Editing a nanobody against an Actinoplanes PRC-barrel protein

The starting design is a 112-residue nanobody that sits against the strands and loops of a PRC-barrel domain-containing protein from Actinoplanes solisilvae. Every structure and binding outcome described here is computed, not measured.

Target sequence: MRLTEIDGRRVMAAGTAVTVGRVAGVVIDPRQGIVVALRVKGAPSGDTLRWADVSGIGADAVMVASPDAVGEAVDRTAEILGTKHEFVGKRLLTDTGSDLGLVIDVAFDEQDGAVTALHTEDGRIGDADLIGCGSYGVVVRRHA

Starting nanobody: EVQLVESGGGLVQAGGSLRLSCVASGITVGSSILAWYRQPPGNERDWVATISKRGTYYADSVKGRFTVSRDNAKNTLYLQMNSLEPEDTATYYCWDHKSDIWGQGTLVTVSS

Computed backbone of the complex, before any changes:
């Protein structure tokens, strides 16, 4: 699953098929290389959906048990949102100083939330671990 | 139901070592994203280490001293803590990313 594929997808409560809102972004912890939350727009209860509260990701919708799953950002998610946390539009750098291109998308596993690849204008980088994300760039360590 | 049970905490002198265990049920440790966190007395919970299929990740304060690992046959997560310092004194928790479930914690006290 890529950020550009999930963006704008409906968030729906399973029992009622009621639309709660739409995905407005993905919150990634760059130190752990995992998705910790989704950002949601148009929900009356808040703007943040924790990864643990996602009951399923389908082609047409992100499913939750109830509308209350969307709430305020707390703990690590709130900390990340207070930083320069966005990946798309930043340079991809190795920890040895090589520039691998401009990040245009991020891939993650929709089952466990692991970041699996960074997509650049020059190709897919899947053999690297996230180290950090700052205002200039996303830093990775390449596998041997 | 996901359950995580930590053990192996105790009192140790500075420079010593401990190994913490987290026995899991309701998840498969070998295919899960799992982490260790710690909460020093009177402070917030801090990230320590994470293990997934892709690798292991460490906070800067523990890198080179702590090692996270797992035993898939025992469905158990480990934290090997070497060269312990008084600043490592905390309650240590294991955490499952997918369920957002925490264990009860195990207390580690490092005396000077």

Numbering is sequential along each chain, with no antibody scheme. Residues belong to the nanobody unless marked as the target's.

Tyr37, Trp47 and Thr50 hydrogen-bond to target Gln32, with Tyr57 alongside. Ile33, Trp95 and His97 gather around target Ile34. Arg54 and Lys98 hydrogen-bond to the target's backbone, and Asp100 forms a salt bridge with target Arg50. This design is the current lead as the trials begin.

Problem 1. What does Ile33Pro + His97Phe, in CDR1 and CDR3, do to the design?

Solution. It comes out behind in the prediction, with no dependable pose. Ile33 lies against target Ile34, Asp112 and Ala114, while His97 hydrogen-bonds to the backbone of target Val35 and Asp112. Phenylalanine cannot make those bonds and proline constrains the loop, so either could be responsible.

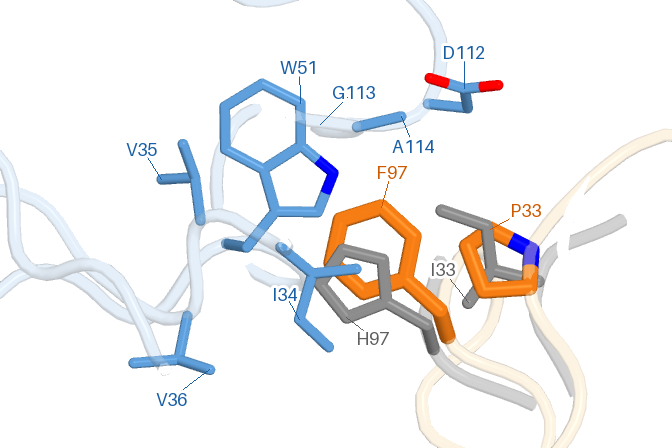
Ile33Pro + His97Phe overlaid on the earlier pose near target Ile34, Trp51 and Asp112, with old side chains gray, new ones orange and target residues blue. Throughout, dashed lines are the polar contacts of just the one model drawn; the text follows the consensus of the predictions, so the two can differ.

Problem 2. How does His97Phe + Lys98Gly, both in CDR3, fare?

Solution. The model rates it less likely to bind and cannot place it reliably. Besides removing the histidine's polar ring, the pair deletes the lysine side chain that bonds to the backbone of target Gln111. Glycine may also loosen the loop.

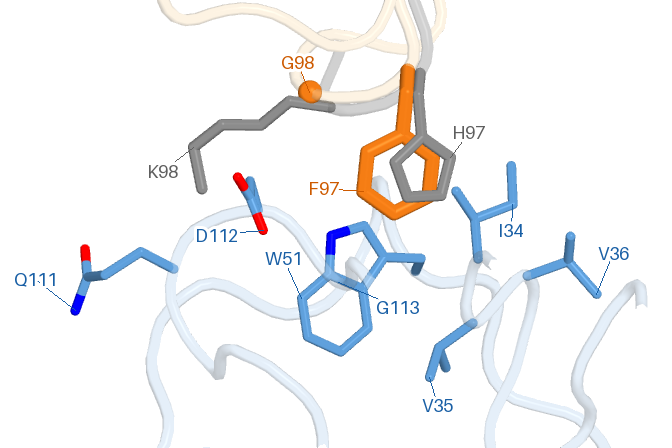
His97Phe + Lys98Gly overlaid on the earlier pose near target Val35, Trp51 and Gln111.

Problem 3. What follows from Trp95Thr + His97Val in CDR3?

Solution. This variant falls behind in the prediction, and its position is uncertain. Both original rings rest against target Ile34, and His97 also meets target Trp51. Smaller side chains probably cover this hydrophobic patch less well.

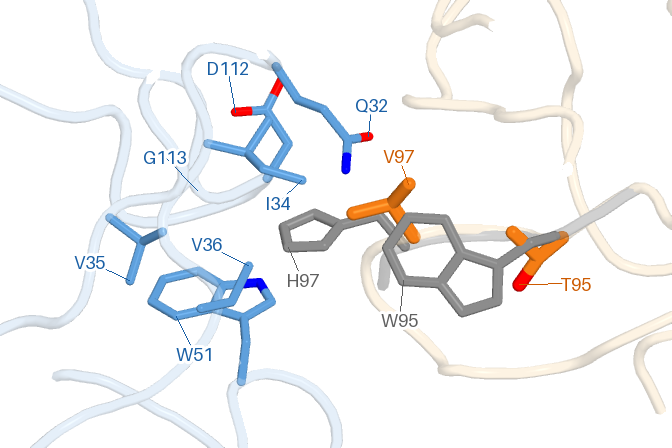
Trp95Thr + His97Val overlaid on the earlier pose near target Ile34 and Trp51.

Problem 4. What about His97Tyr alone?

Solution. By the model it is less likely to bind, with no settled pose. Tyrosine is aromatic and can hydrogen-bond, but its hydroxyl lies farther out than histidine's nitrogens. The site beside target Val35 and Trp51 seems to need a compact polar ring.

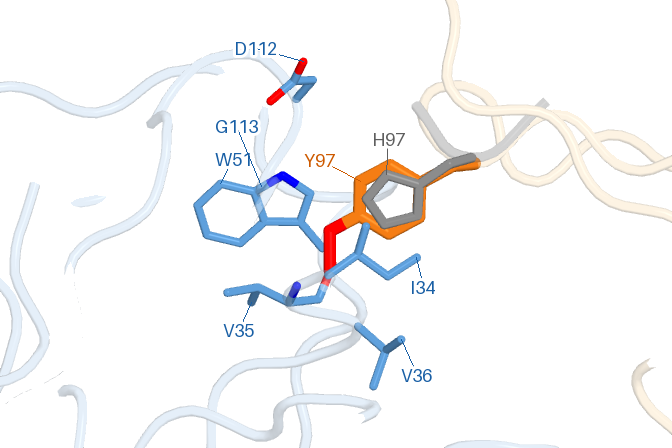
His97Tyr near target Ile34, Val35, Trp51 and Asp112.

Problem 5. How does Tyr57Phe in CDR2 compare with the current lead?

Solution. It comes out behind in the prediction and lacks a trustworthy pose. Tyr57 lies against target Gln32 and Asp129. Only the hydroxyl is removed, suggesting that a purely hydrophobic ring suits these polar neighbours poorly.

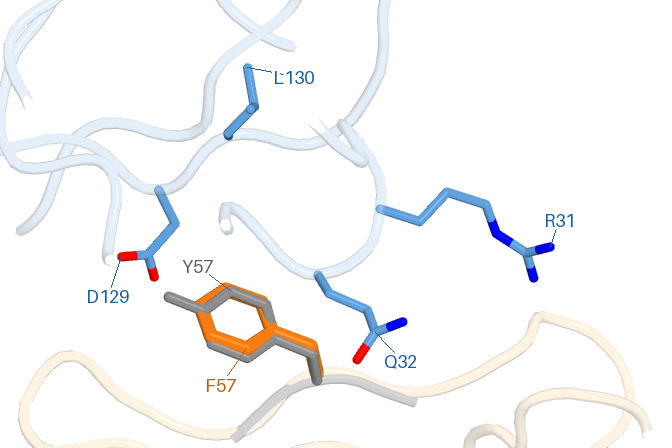
Tyr57Phe near target Gln32 and Asp129.

Problem 6. What is the effect of Ala35Val in CDR1 together with a CDR2 edit, as Ala35Val + Ala59Pro?

Solution. The model finds binding less likely and gives no firm placement. Ala35 just grazes target Gln32, and Ala59 has no lasting target contact. Crowding by valine or backbone strain from proline is possible, but the contacts do not decide it.

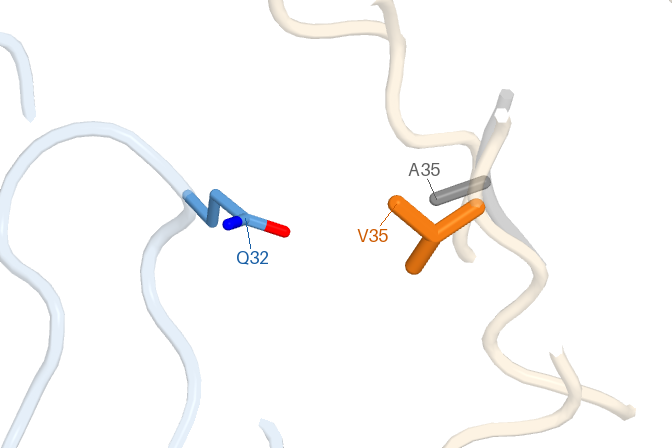
Ala35Val near target Gln32.

Problem 7. Where does Ile33Tyr leave the design?

Solution. It ends up behind in the prediction, without a reliable pose. The space that isoleucine fills among target Ile34, Asp112 and Ala114 may be too tight for an aromatic ring.

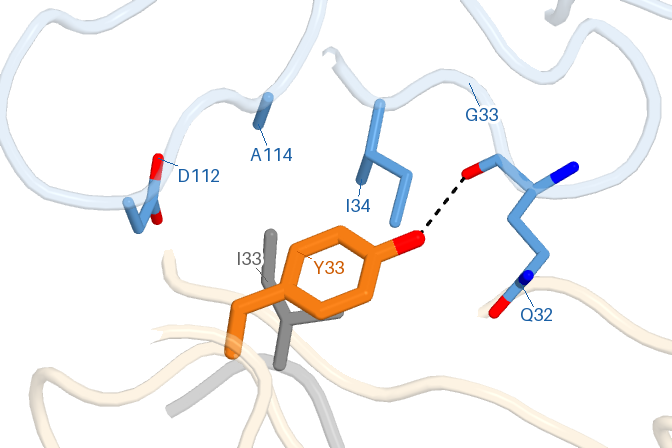
Ile33Tyr near target Ile34, Asp112 and Ala114.

Problem 8. How does Lys98Trp + Asp100Trp in CDR3 perform?

Solution. Binding is less likely by the model, which leaves the pose unresolved. Bulky rings replace the lysine that bonds to target Gln111's backbone and the aspartate that pairs with target Arg50. Lost charges or added bulk could each matter.

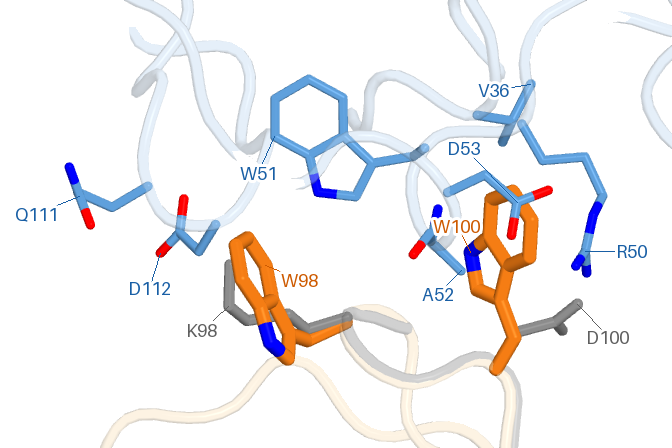
Lys98Trp + Asp100Trp overlaid on the earlier pose near target Arg50, Trp51 and Gln111.

Problem 9. What happens with Tyr57Asn?

Solution. It comes out far ahead in the prediction and becomes the current lead. The ring's contacts with target Gln32 and Asp129 give way to a hydrogen bond from asparagine to the backbone of target Leu130, although Lys98 loses its bond to target Gln111. Taken with the phenylalanine result, this suggests that position 57 prefers a small polar side chain.

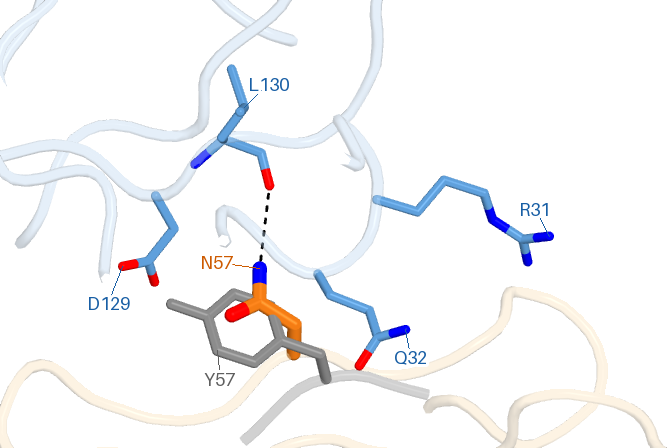
Tyr57Asn near target Gln32, Asp129 and Leu130.

Problem 10. With Asn57 in place, what does Ser32Gln + Arg54Glu, in CDR1 and CDR2, do?

Solution. The model judges it more likely to bind, so both edits are carried forward. Neither residue at nanobody position 32 holds a steady target contact. Glu54 keeps touching target Thr116 but gives up arginine's bonds to the backbone of target Val115, Thr116 and Gly126. The contacts do not explain the gain, and neither edit can be credited alone.

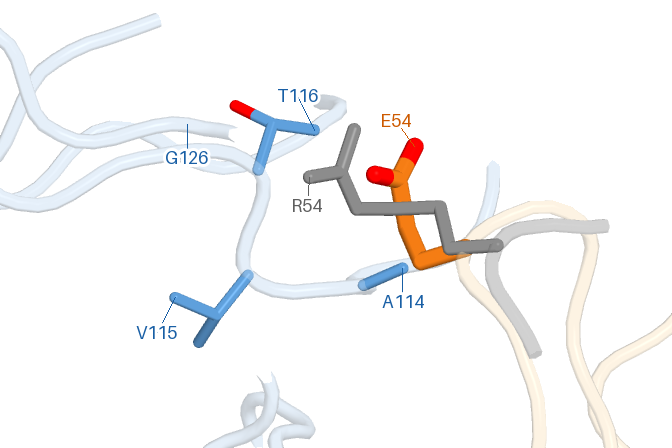
Arg54Glu near target Val115, Thr116 and Gly126.

Problem 11. How does Ile33Phe + Asp100Tyr fare?

Solution. It drops far behind in the prediction, with no credible pose. Phenylalanine puts a ring where tyrosine was already unfavorable, and Tyr100 cannot form the salt bridge to target Arg50. Both may contribute.

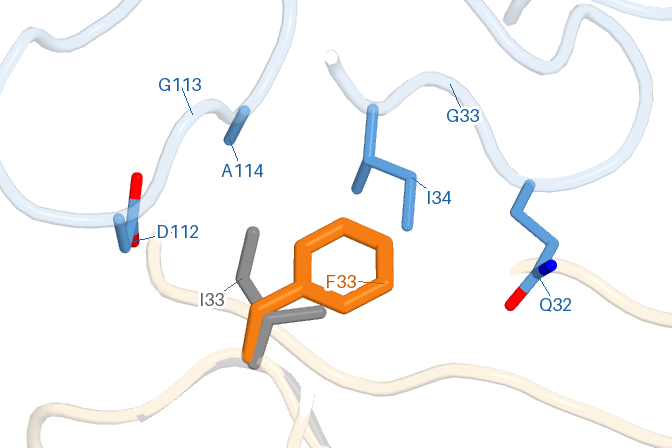
Ile33Phe near target Ile34, Asp112 and Ala114.

Problem 12. What does Glu54Asp change?

Solution. The variant is less likely to bind, by the model. Glutamate reaches target Thr116, whereas the shorter aspartate only brushes target Ala114. Lys53 gains salt bridges to target Asp109 and Asp112, yet these apparently do not make up for the lost reach.

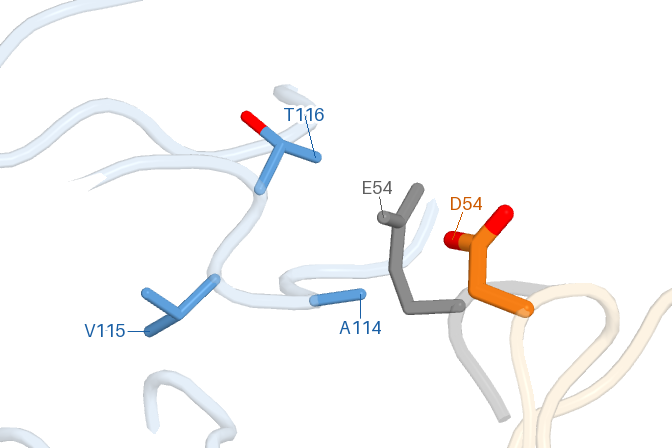
Glu54Asp near target Ala114 and Thr116.

Problem 13. What is the result of Ile33Ser?

Solution. This edit comes out ahead in the prediction and joins the current lead. Serine gives up contact with target Ile34 and Ala114, but stays against target Asp112 and hydrogen-bonds to its backbone, while His97 loses its own bond there. Lys53 gains a salt bridge to target Asp109, a hydrogen bond to target Gln111 and, through its own backbone, another to target Asp112. A small polar residue probably lets this acidic target loop settle against CDR2.

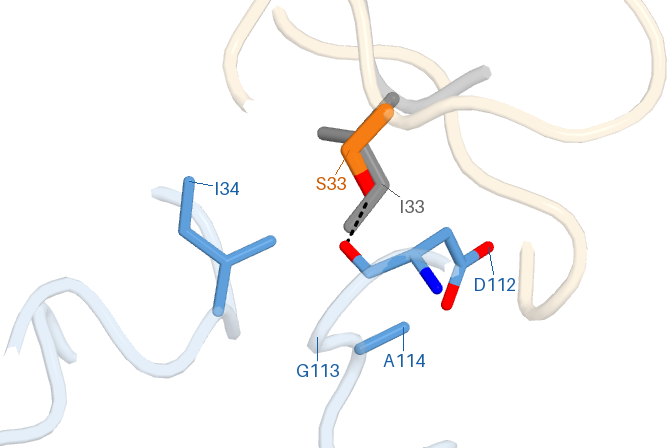
Ile33Ser near target Ile34, Asp112 and Ala114.

Problem 14. How does Lys53Arg + Glu54Arg in CDR2 compare?

Solution. Binding becomes more likely by the model, and the current lead takes both edits. Arg53 keeps lysine's polar contacts and lies more broadly along target Asp109, Gln111 and Asp112. Where Glu54 only touched target Ala114 and Thr116, Arg54 retains Thr116, bonds to the backbone of target Val115 and Ala128, and forms a salt bridge with target Asp129. Positive charge plausibly suits this acidic surface, though each edit's share is unknown.

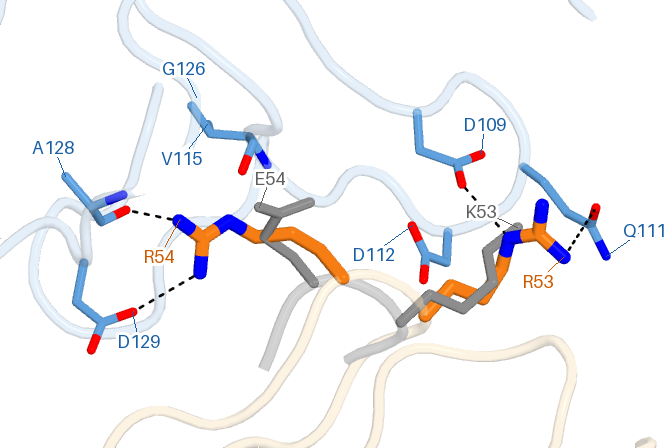
Lys53Arg + Glu54Arg near target Asp109, Asp112, Val115 and Asp129.

Problem 15. What does Ala35Asp do?

Solution. The prediction puts it far behind and finds no convincing pose. Alanine makes only faint contact with target Gln32, close to the side chains that grip that residue. Aspartate probably crowds the spot or buries a charge without a partner.

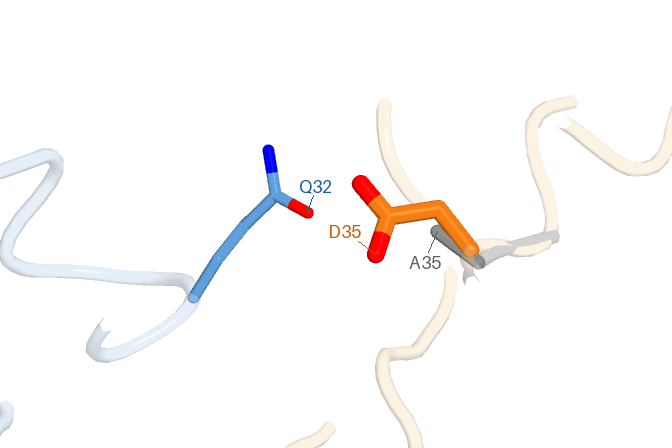
Ala35Asp overlaid on the earlier pose near target Gln32.

Problem 16. What comes of Arg54Tyr + Asp100His?

Solution. By the model, this pair is far less likely to bind. Tyr54 hydrogen-bonds to target Asp109 and touches target Ala114 and Thr116, but lacks arginine's backbone bonds and its salt bridge to target Asp129. His100 meets target Arg50 and Ala52, with a hydrogen bond to Arg50 replacing the salt bridge. Ser33 and Arg53 also lose their packing against target Asp112. The new contacts seem a poor exchange for the charge pairs.

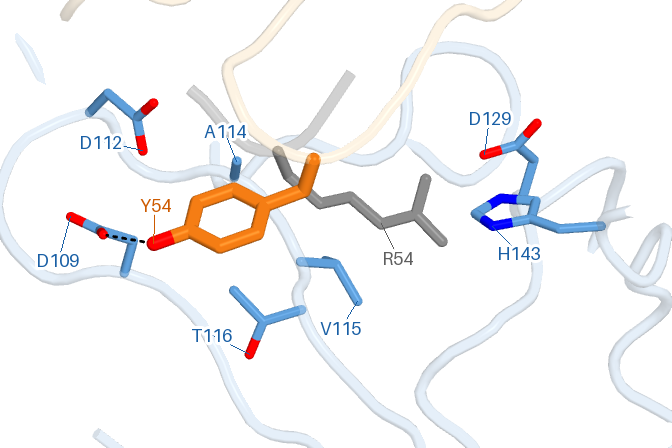
Arg54Tyr near target Asp109, Thr116 and Asp129.

Problem 17. How does Ser52Leu in CDR2 fare?

Solution. It comes out behind in the prediction. Serine skims target Asp112 and Ala114, while leucine presses against Ala114. Arg53 gains a salt bridge to target Asp112, and Asn57 a bond to target Gln32's backbone. However, Ser33 loses its packing against target Asp112, Arg53 its backbone bond to that residue, and Arg54 its bond to target Val115. The extra bulk appears to displace its neighbours.

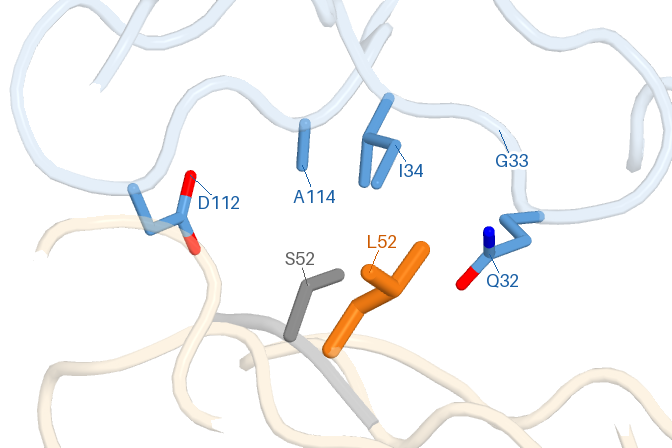
Ser52Leu near target Asp112 and Ala114.

Problem 18. What happens with Gln32Ser + Ser33Ile, which restores the starting residues at these CDR1 positions?

Solution. The model makes it far less likely to bind. Nanobody position 32 loses a glancing contact with target Asp112, and Ile33 trades serine's hydrogen bond for its former contacts with target Ile34, Asp112 and Ala114. Arg54, Asn57 and His97 gain bonds to the target's backbone, but Arg53 loses its hydrogen bond to target Gln111 and its hold on target Asp112. This mirrors trial 13 and points to position 33, although position 32 may contribute.

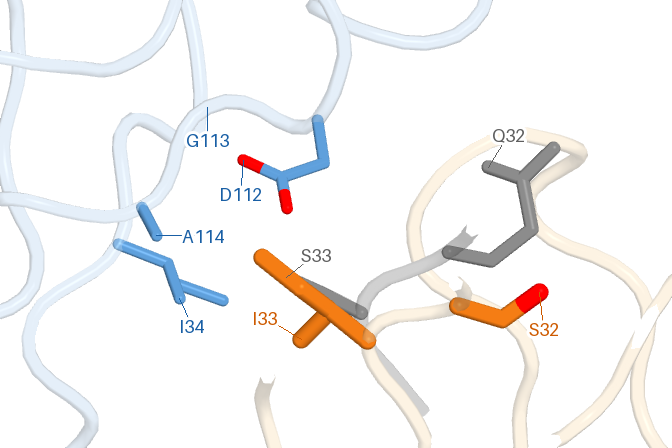
Gln32Ser + Ser33Ile near target Ile34, Asp112 and Ala114.

The best design overall is the one from trial 14, which comes out far ahead of the start in the prediction and has a confidently modelled interface. It carries Ser32Gln + Ile33Ser + Lys53Arg + Tyr57Asn, with position 54 back at arginine.

Final nanobody: EVQLVESGGGLVQAGGSLRLSCVASGITVGSQSLAWYRQPPGNERDWVATISRRGTNYADSVKGRFTVSRDNAKNTLYLQMNSLEPEDTATYYCWDHKSDIWGQGTLVTVSS

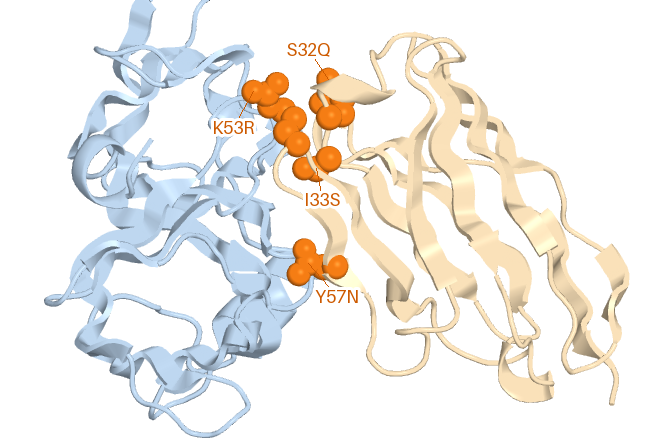
The whole final complex, with the target pale blue, the nanobody pale orange and side chains that differ from the start as orange spheres.

For this target, the predictions favor long, positive side chains at nanobody positions 53 and 54, facing target Asp109, Asp112 and Asp129, although glutamate at 54 also appeared in an improved design. They favor small polar residues nearby: Ser33 bonding to target Asp112's backbone, and Asn57, which in the final design touches target Gln32 and bonds to target Arg31's backbone.

The favored designs also keep Tyr37, Trp47 and Thr50 around target Gln32, though these were never edited. In CDR3 they retain Trp95 against target Ile34, the compact polar ring of His97 beside target Val35 and Trp51, and Asp100 paired with target Arg50. Of those three, only His97 was tested alone.

The predictions disfavor aromatic rings at 33 and 57, added bulk at 52, a larger or charged residue at 35, a short acid at 54, and any tested replacement of His97. Overall they favor matched charges and well-placed backbone hydrogen bonds over extra hydrophobic bulk.